# Nanobody edits against a Flavobacteriales SPOR domain-containing protein

Target, a SPOR domain-containing protein from Flavobacteriales: MRVKFLISLILIFFGHSVANAQDENVIYNDTLTQKLFQIKKDYSKRIFESTYYTIQIYFGDLKSADSILIDFQENYEGIKSELIFETPNYKVRIGEYKDINIASQKLEGIRRTYPGSFIIKLSEL

Starting nanobody, numbered sequentially along the chain: QVQLVESGGGSVQAGGSLRLSCAASGSVRSMNDVGWYRQAPGKQRELVAAISGNGGTFYADFVKGRFTISRDNAKNTVYLQMNSLKPEDTAVYYCKARALLGDYGWLMEDYWGQGTQVTVSS

Structure prediction before any mutation:
């Protein structure tokens, strides 16, 4: 009876100390886990917001790029288009899409006039 | 997964030559624009040379006449022949490729290699 009572007192005492340490570790781990989750969430949001898809309809020399840009603008209203220099050549890019499935649907129609077109995934950051 | 593997780096005396290679992994169907970049300690990464999918080339002013970029489309590999090397050419050299993946057949993404060290001793 005395031995069982002493063992029970020791277990309660160690249990209290262990529970307090586990509670502090649990609180610390939960806080750190929440910080890491929020950092990952914020990073993922910034990556998503900075990435987009565009359709490149030409790459090559300036004269051809300019002619293709003008041809596109005359026949496709409401679609953003741009001529850029991106080493090593000039490019004509059309559209800005967040959804690859939308870009793919647009590409299908675009390829009937510009068969060498492809989608590029880009980042503004 | 796409991997670009740079090779051909190393140490050489001034006036020497090196040939860098950038090979794309087997999941790449083709490459369009491919560029070689370099980064010396404490400096920003800078374009050295580039080659387009149709063979058009570009060279930075500081390397014109000494370096030649070329491609072998059958091997999905791009080369940088570096002649008349100078100590100021010492840097880590990276390739960047705009590559067409096999999964889509119409989506291109940009990839970087891990880099290869070039060291030119005076």
């Amino acid at each position: 009876m005395r031995v069982k009572f002493l063992i029970s007192l020791i277990l309660i005492f160690f249990g209290h100390s262990v529970a307090n340490a586990q509670d502090e570790n649990v609180i610390y781990n939960d806080t750190l886990t929440q910080k890491l989750f929020q950092i990952k969430k914020d990073y993922s949001k910034r990556i998503f917001e900075s990435t987009y898809y565009t359709i490149q309809i030409y790459f090559g020399d300036l004269k051809s790029a300019d002619s293709i840009l003008i041809d596109f603008q005359e026949n496709y209203e409401g679609i953003k288009s741009e001529l850029i220099f991106e080493t090593p050549n000039y490019k004509v890019r059309i559209g800005e899409y967040k959804d690859i499935n939308i870009a793919s649907q647009k590409l299908e129609g675009i390829r009937r006039t510009y068969p060498g077109s492809f989608i590029i995934k880009l980042s503004e950051l | 997964q796409v991997q670009l593997v740079e090779s051909g780096g190393g140490s050489v005396q001034a006036g020497g030559s090196l040939r860098l290679s950038c090979a794309a992994s087997g999941s790449v169907r083709s490459m369009n624009d491919v560029g070689w970049y370099r980064q010396a300690p404490g400096k920003q990464r800078e374009l050295v040379a580039a080659i387009s999918g149709n063979g058009g080339t570009f060279y930075a002013d500081f390397v014109k006449g000494r370096f030649t970029i070329s491609r072998d489309n059958a091997k999905n590999t791009v080369y940088l022949q570096m002649n008349s090397l100078k100590p100021e050419d010492t840097a880590v050299y990276y390739c960047k490729a705009r590559a067409l993946l096999g999964d889509y057949g119409w989506l291109m993404e940009d990839y970087w290699g891990q880099g290869t060290q070039v060291t030119v001793s005076s």

All structures and outcomes here come from computed predictions of the interface, and no affinity was measured.

## T57->M/R98->D/M108->I

In the starting binder, T57 grazed target P88, and CDR3's R98 formed a salt bridge with target E86. M108 lay against target F118 and made backbone hydrogen bonds to target I119 and K121.

Predicted affinity decreased sharply, and the starting design remained the running best. The mutant had no reliable pose. An aspartate at 98 would likely repel E86, although the other edits may also have contributed.

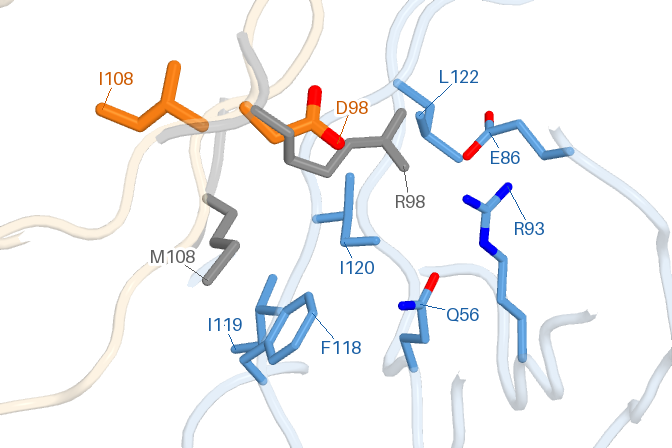
M108->I and R98->D overlaid on the earlier pose near target E86, R93 and F118, with old side chains gray, new ones orange and target residues blue. In every panel, a dashed line is a polar contact in that particular model; the text goes by what most predictions agree on, which may be fewer bonds.

## D33->N/N54->D/G56->T

The binder's D33, in CDR1, made a salt bridge with target K91, touched target P88 and sat near the like-charged target E86. In CDR2, N54 rested on target F59 and G56 skimmed P88.

This mutant also showed a large decrease in predicted affinity, with no dependable placement. Asparagine keeps aspartate's shape but lacks its charge, so losing the K91 pairing was one plausible cause.

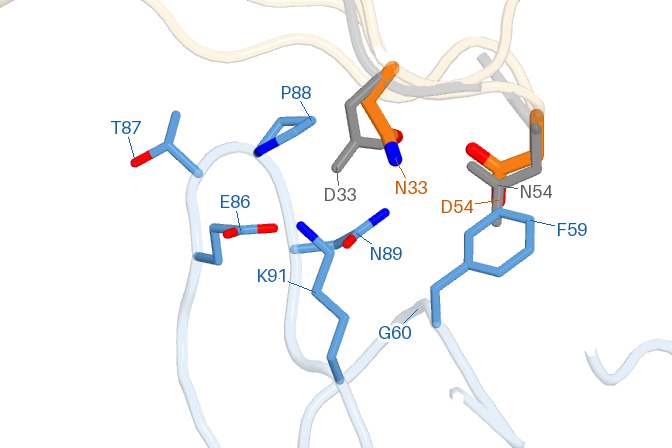
D33->N and N54->D superimposed on the earlier pose, with target F59, E86 and K91.

## D33->L/S52->R/Y104->R

Binder D33 paired with target K91, S52 sat against target P88, and Y104 had no consistent partner.

A steep decrease in predicted affinity followed, and the complex could not be modelled with confidence. Removing an acid and adding two arginines may have made the binder too positive for the surface around K91.

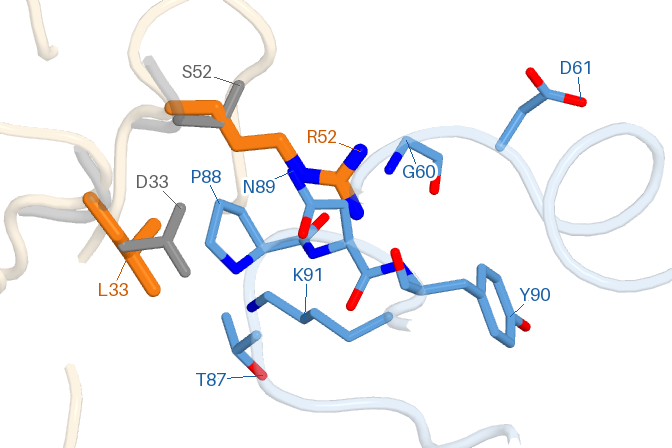
D33->L and S52->R laid onto the earlier pose beside target P88, N89 and K91.

## G56->V/G105->I/W106->P

Binder G56 and G105 only brushed target P88 and R111, respectively. W106 covered target I100, S104, L107 and I119, and its backbone hydrogen-bonded to I119.

Predicted affinity increased, making this mutant the running best. V56 now pressed against P88 and I105 reached I100. P106 met target L107, R111 and F118 while keeping the backbone bond. Elsewhere, binder S52 gained a hydrogen bond to target N89 and binder L107 reached target I120 and K121, while D33 and A50 lost contact with P88.

Isoleucine apparently took over part of the tryptophan's hydrophobic role, and proline may have stiffened CDR3 beside the target strand. The edits' separate effects were not resolved.

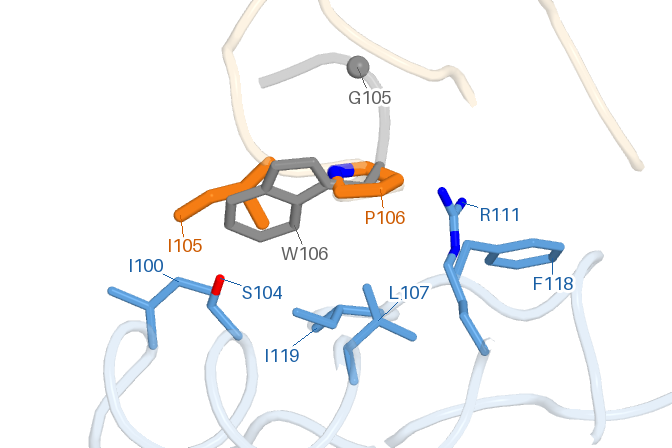
W106->P and G105->I among target I100, L107, R111 and F118.

## D33->G/I105->F/M108->E

Binder D33 still paired with target K91, while I105 touched target I100 and M108 touched target F118.

The mutant's predicted affinity decreased greatly, and no convincing pose emerged. It had lost a salt bridge and placed a charge beside an aromatic ring, either of which could have been costly.

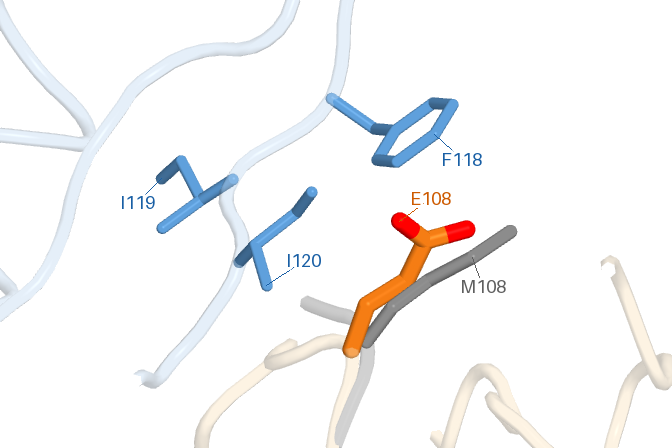
M108->E overlaid on the earlier pose near target F118, I119 and I120.

## N54->S/M108->A

Binder N54 leaned on target F59. M108 contacted target F118, with its backbone bonded to target I119 and K121.

Together these edits increased predicted affinity, and both entered the running best. S54 only grazed F59, but A108 kept the F118 contact and both backbone bonds. Binder D33, A50 and F58 gained contact with target P88, while V56 lost it and binder L107 withdrew from target I120 and K121. Position 108 seemed to work mainly through its backbone, so a methyl side chain may have sufficed.

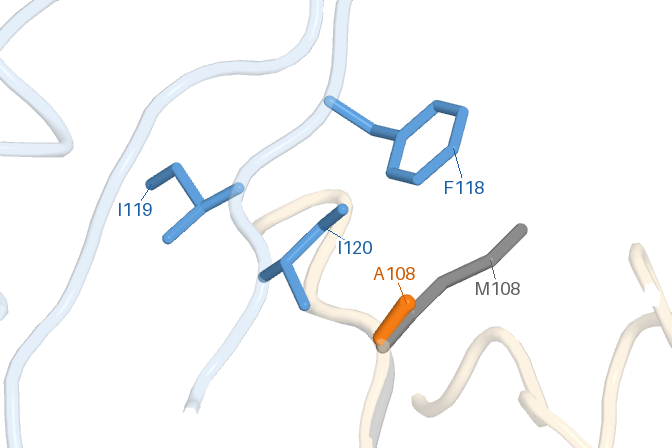
M108->A beside target F118, I119 and I120.

## N32->W/F58->Y/A108->M

Binder N32 lightly touched target Q56, F59 and F118. F58 lay over target T87 and P88, and A108 adjoined target F118.

Predicted affinity decreased substantially, and the pose became uncertain. Methionine had fitted at 108 in earlier designs, so the bulky tryptophan or the tyrosine's added hydroxyl may have mattered more.

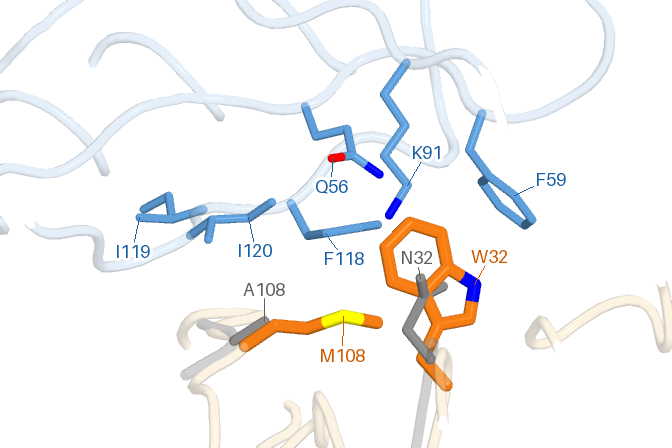
A108->M and N32->W with target Q56, F59 and F118.

## S52->R/A108->L

Binder S52 contacted target P88, while A108 sat by target F118 along the paired backbones.

The result was a large decrease in predicted affinity, without a trustworthy pose. Arginine may have been repelled by nearby target K91, and branched leucine may have fitted less easily than alanine or flexible methionine.

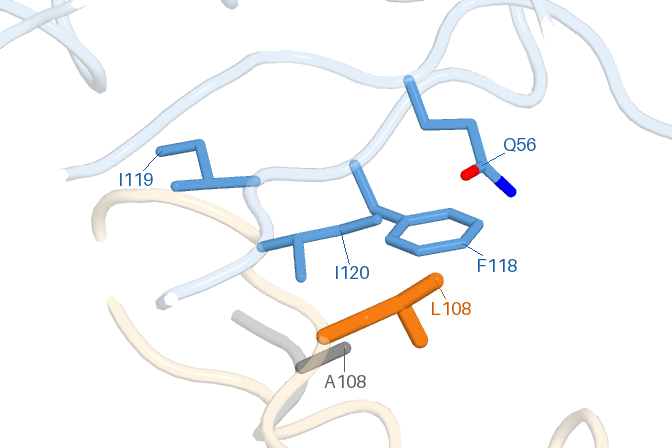
A108->L placed on the earlier pose next to target Q56, F118 and I120.

## S52->I/G53->S/L107->F

Binder S52 touched target P88, and G53 skirted target F59. Binder L107 nestled against target Y53 and I119.

For this mutant, predicted affinity decreased heavily and no binding mode was well supported. All three side chains grew, so crowding was possible, but no single edit could be blamed.

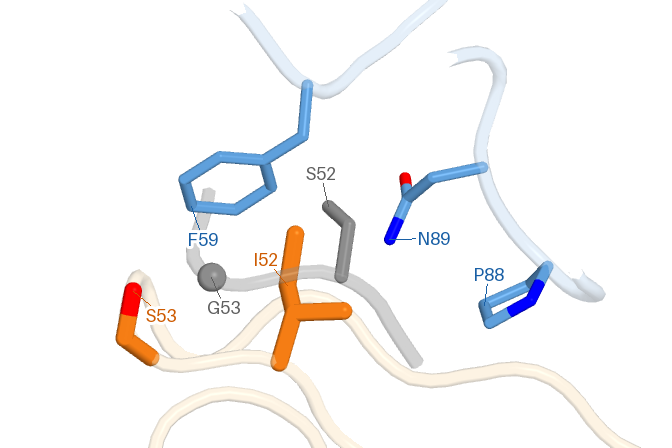
S52->I and G53->S near target F59, P88 and N89.

## I51->L/S54->Y/P106->I

Binder I51 and S54 made marginal contact with target P88 and F59, respectively. P106 touched target L107 and F118 and bonded to the backbone of target I119.

Predicted affinity decreased by a wide margin, leaving no reliable pose. Tyrosine may have been too large beside F59, or CDR3 may have loosened, though the starting design had docked without proline.

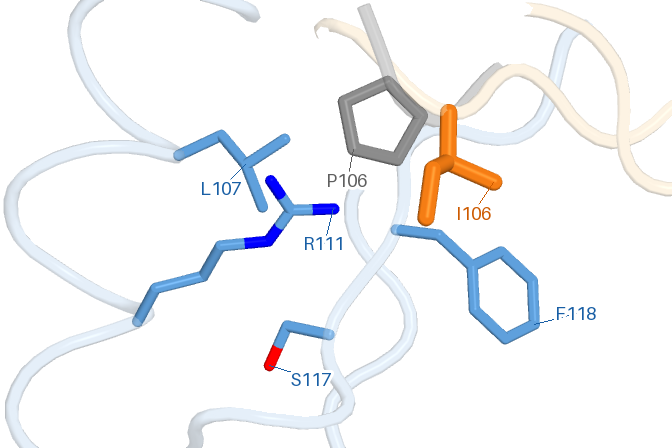
P106->I near target L107, R111 and F118.

## D33->S/S54->D

Binder D33 touched target P88 and formed the salt bridge with target K91. S54 lay at the edge of target F59.

The pair caused a large decrease in predicted affinity. A pose was still obtained, in which S33 scarcely reached K91 and D54 rested against F59. Binder A50 shifted from P88 to target T87, and V56 regained P88. These contacts evidently did not make up for the likely costs of a lost salt bridge and a carboxylate against a nonpolar ring.

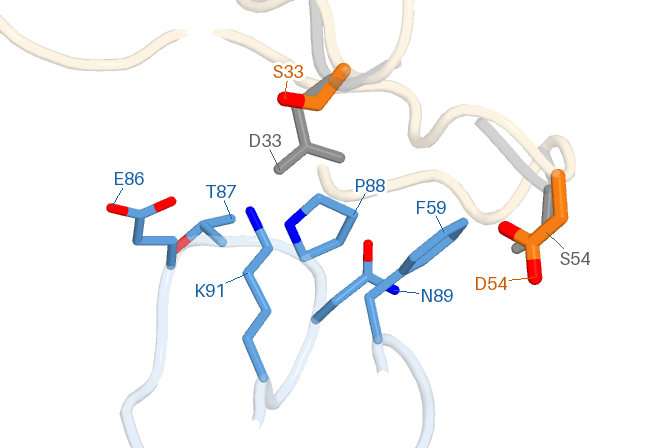
D33->S and S54->D with target F59, E86, P88 and K91.

## D33->Q/S54->H/A108->K

Binder D33 was paired with target K91, S54 brushed target F59, and A108 touched target F118.

Again predicted affinity decreased strongly, and the binder's position was unresolved. Glutamine could not supply the negative charge, and lysine probably suited the hydrophobic surroundings of F118 poorly.

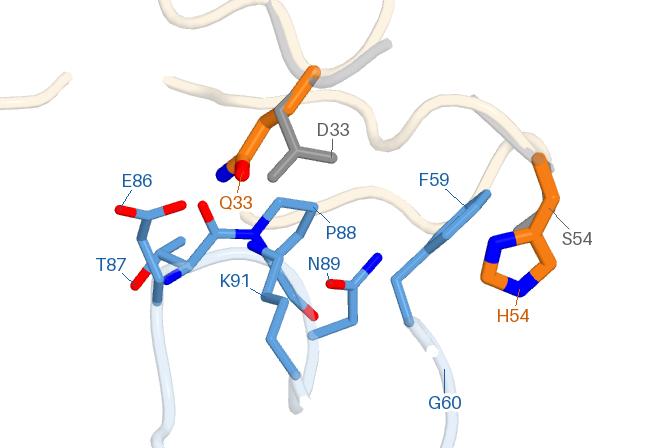
D33->Q and S54->H superimposed on the earlier pose near target F59, E86 and K91.

## I51->P/L107->A

Binder I51 had only a slight contact with target P88, whereas binder L107 sat against target Y53 and I119.

A major decrease in predicted affinity came with the loss of any dependable pose. Alanine would leave much of the leucine's hydrophobic site empty, and proline could distort the strand leading into CDR2.

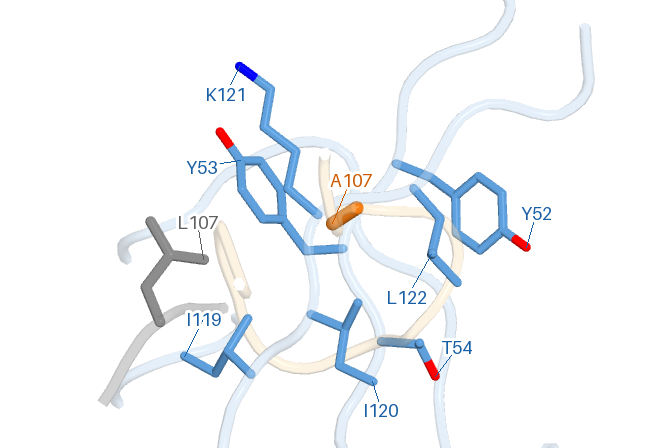
L107->A overlaid on the earlier pose with target Y53, I119 and K121.

## N32->Y/D110->N

Both binder residues were peripheral: N32 grazed target Q56, F59 and F118, and D110 grazed target L122.

Predicted affinity decreased sharply, and no credible complex was modelled. The light contacts did not explain so large a change, though both mutants with an aromatic residue at 32 had now fared poorly.

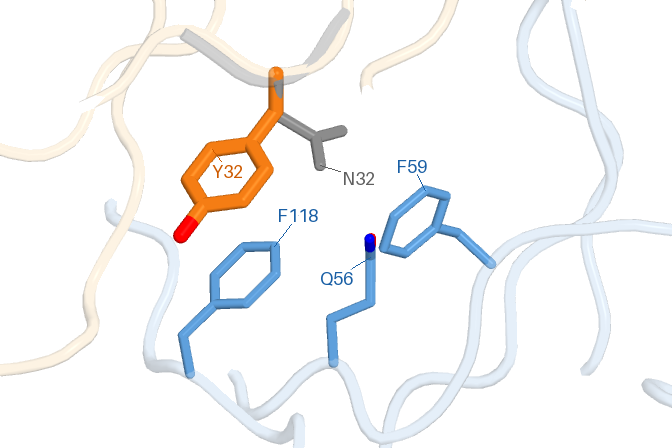
N32->Y on the earlier pose beside target Q56, F59 and F118.

## G53->A/S54->N/D103->T

Binder G53 and S54 both just reached target F59, and D103 had no lasting target contact.

This combination increased predicted affinity and became the running best. A53 and the restored N54 both settled against F59, while T103 still lacked a steady partner. Binder V56 regained target P88 as D33, A50 and F58 eased away from it. Fuller coverage of the F59 ring by modest, neutral side chains probably helped, although removing the charge at 103 could also have mattered.

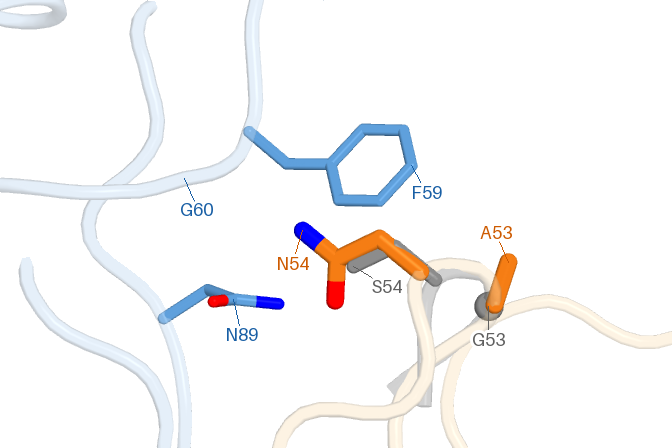
S54->N and G53->A next to target F59, G60 and N89.

## A50->S/S52->E

Binder A50 lightly touched target T87 and P88. S52 lay against P88 and hydrogen-bonded to target N89.

Predicted affinity decreased, so neither edit was kept. S50 made the same faint contacts. E52 kept P88 and the hydrogen bond, pressed closer to N89 and added a salt bridge with target K91. The richer contacts did not account for the result; partly burying another acid near binder D33 may have cost more than the bridge returned.

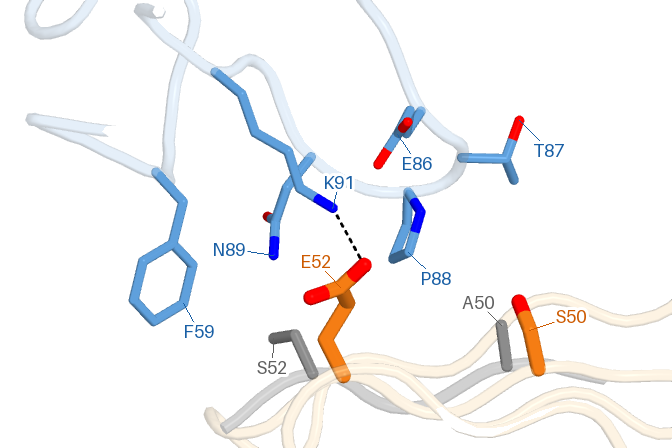
S52->E and A50->S among target T87, P88, N89 and K91.

## L100->F/I105->R/E109->V

Binder L100 skimmed target F118, I105 contacted target I100 and S104, and E109 lay along target K121.

The mutant showed a decrease in predicted affinity and was set aside. F100 made fuller contact with F118, R105 kept I100 but lost S104, and V109 still touched K121. Adding a charge beside hydrophobic I100 and removing an acid beside K121 may have outweighed the extra aromatic contact.

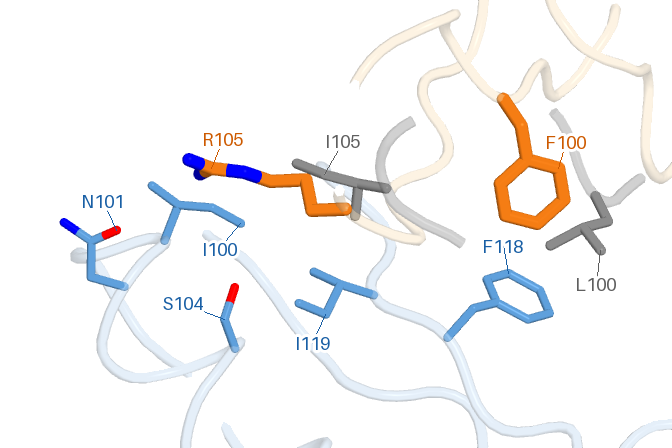
I105->R and L100->F near target I100, S104 and F118.

## F58->L/R98->Y/L107->F

Binder F58 rested on target T87, and R98 paired with target E86 while touching target I120. Binder L107 contacted target Y53 and I119.

Predicted affinity decreased steeply, with no reliable pose. Tyrosine could not preserve the salt bridge, and phenylalanine may again have been too bulky at 107.

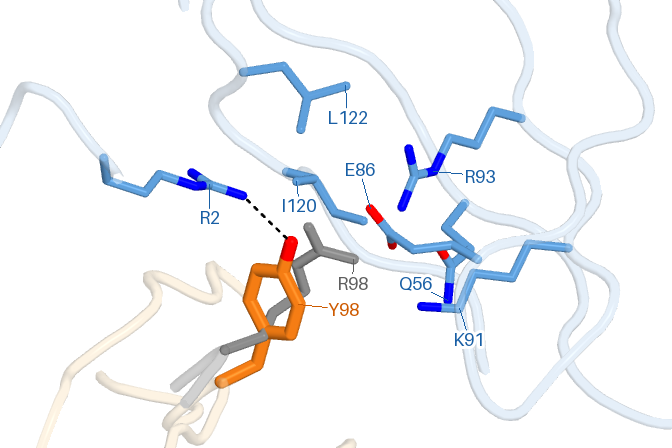
R98->Y with target E86, K91, R93 and I120.

## The resulting design

The best design overall was the G53->A/S54->N/D103->T mutant: QVQLVESGGGSVQAGGSLRLSCAASGSVRSMNDVGWYRQAPGKQRELVAAISANGVTFYADFVKGRFTISRDNAKNTVYLQMNSLKPEDTAVYYCKARALLGTYIPLAEDYWGQGTQVTVSS

Relative to the start it carried G53->A/G56->V/D103->T/G105->I/W106->P/M108->A, with position 54 back to asparagine. Its predicted affinity had increased greatly, and its interface was modelled with confidence.

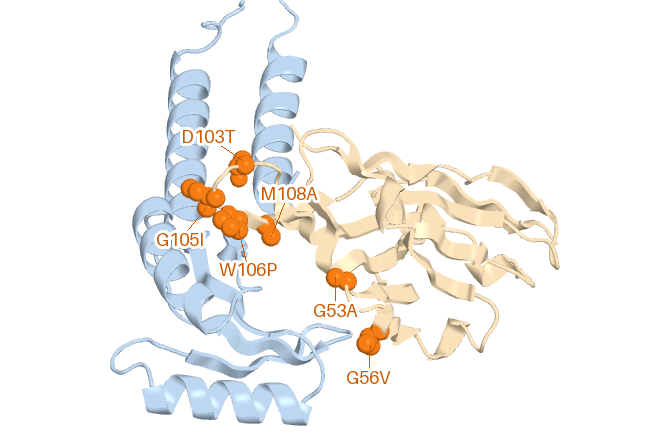
The whole final complex, with the target pale blue, the binder pale orange and side chains that differ from the start as orange spheres.

## What the predictions favored

Edits always came in groups, so these preferences are inferences. The predictions favored a CDR3 whose backbone at 106 and 108 bonded to target I119 and K121. Suitable binder side chains were isoleucine at 105 against the target helix at I100 and S104, proline at 106, leucine at 107 against target Y53 and I119, and alanine at 108 beside target F118.

They also favored two salt bridges, binder D33 to target K91 and binder R98 to target E86. Every mutant that replaced either binder residue had much lower predicted affinity. CDR2 did best with compact, neutral residues: A53 and N54 on target F59, and S52 and V56 on target P88, with S52 also bonding to target N89. Binder L47 and F58 covered target T87.

The predictions argued against aromatics at binder position 32, larger or charged residues at 52, acidic or aromatic residues at 54, alanine or phenylalanine at 107, and branched or charged side chains at 108.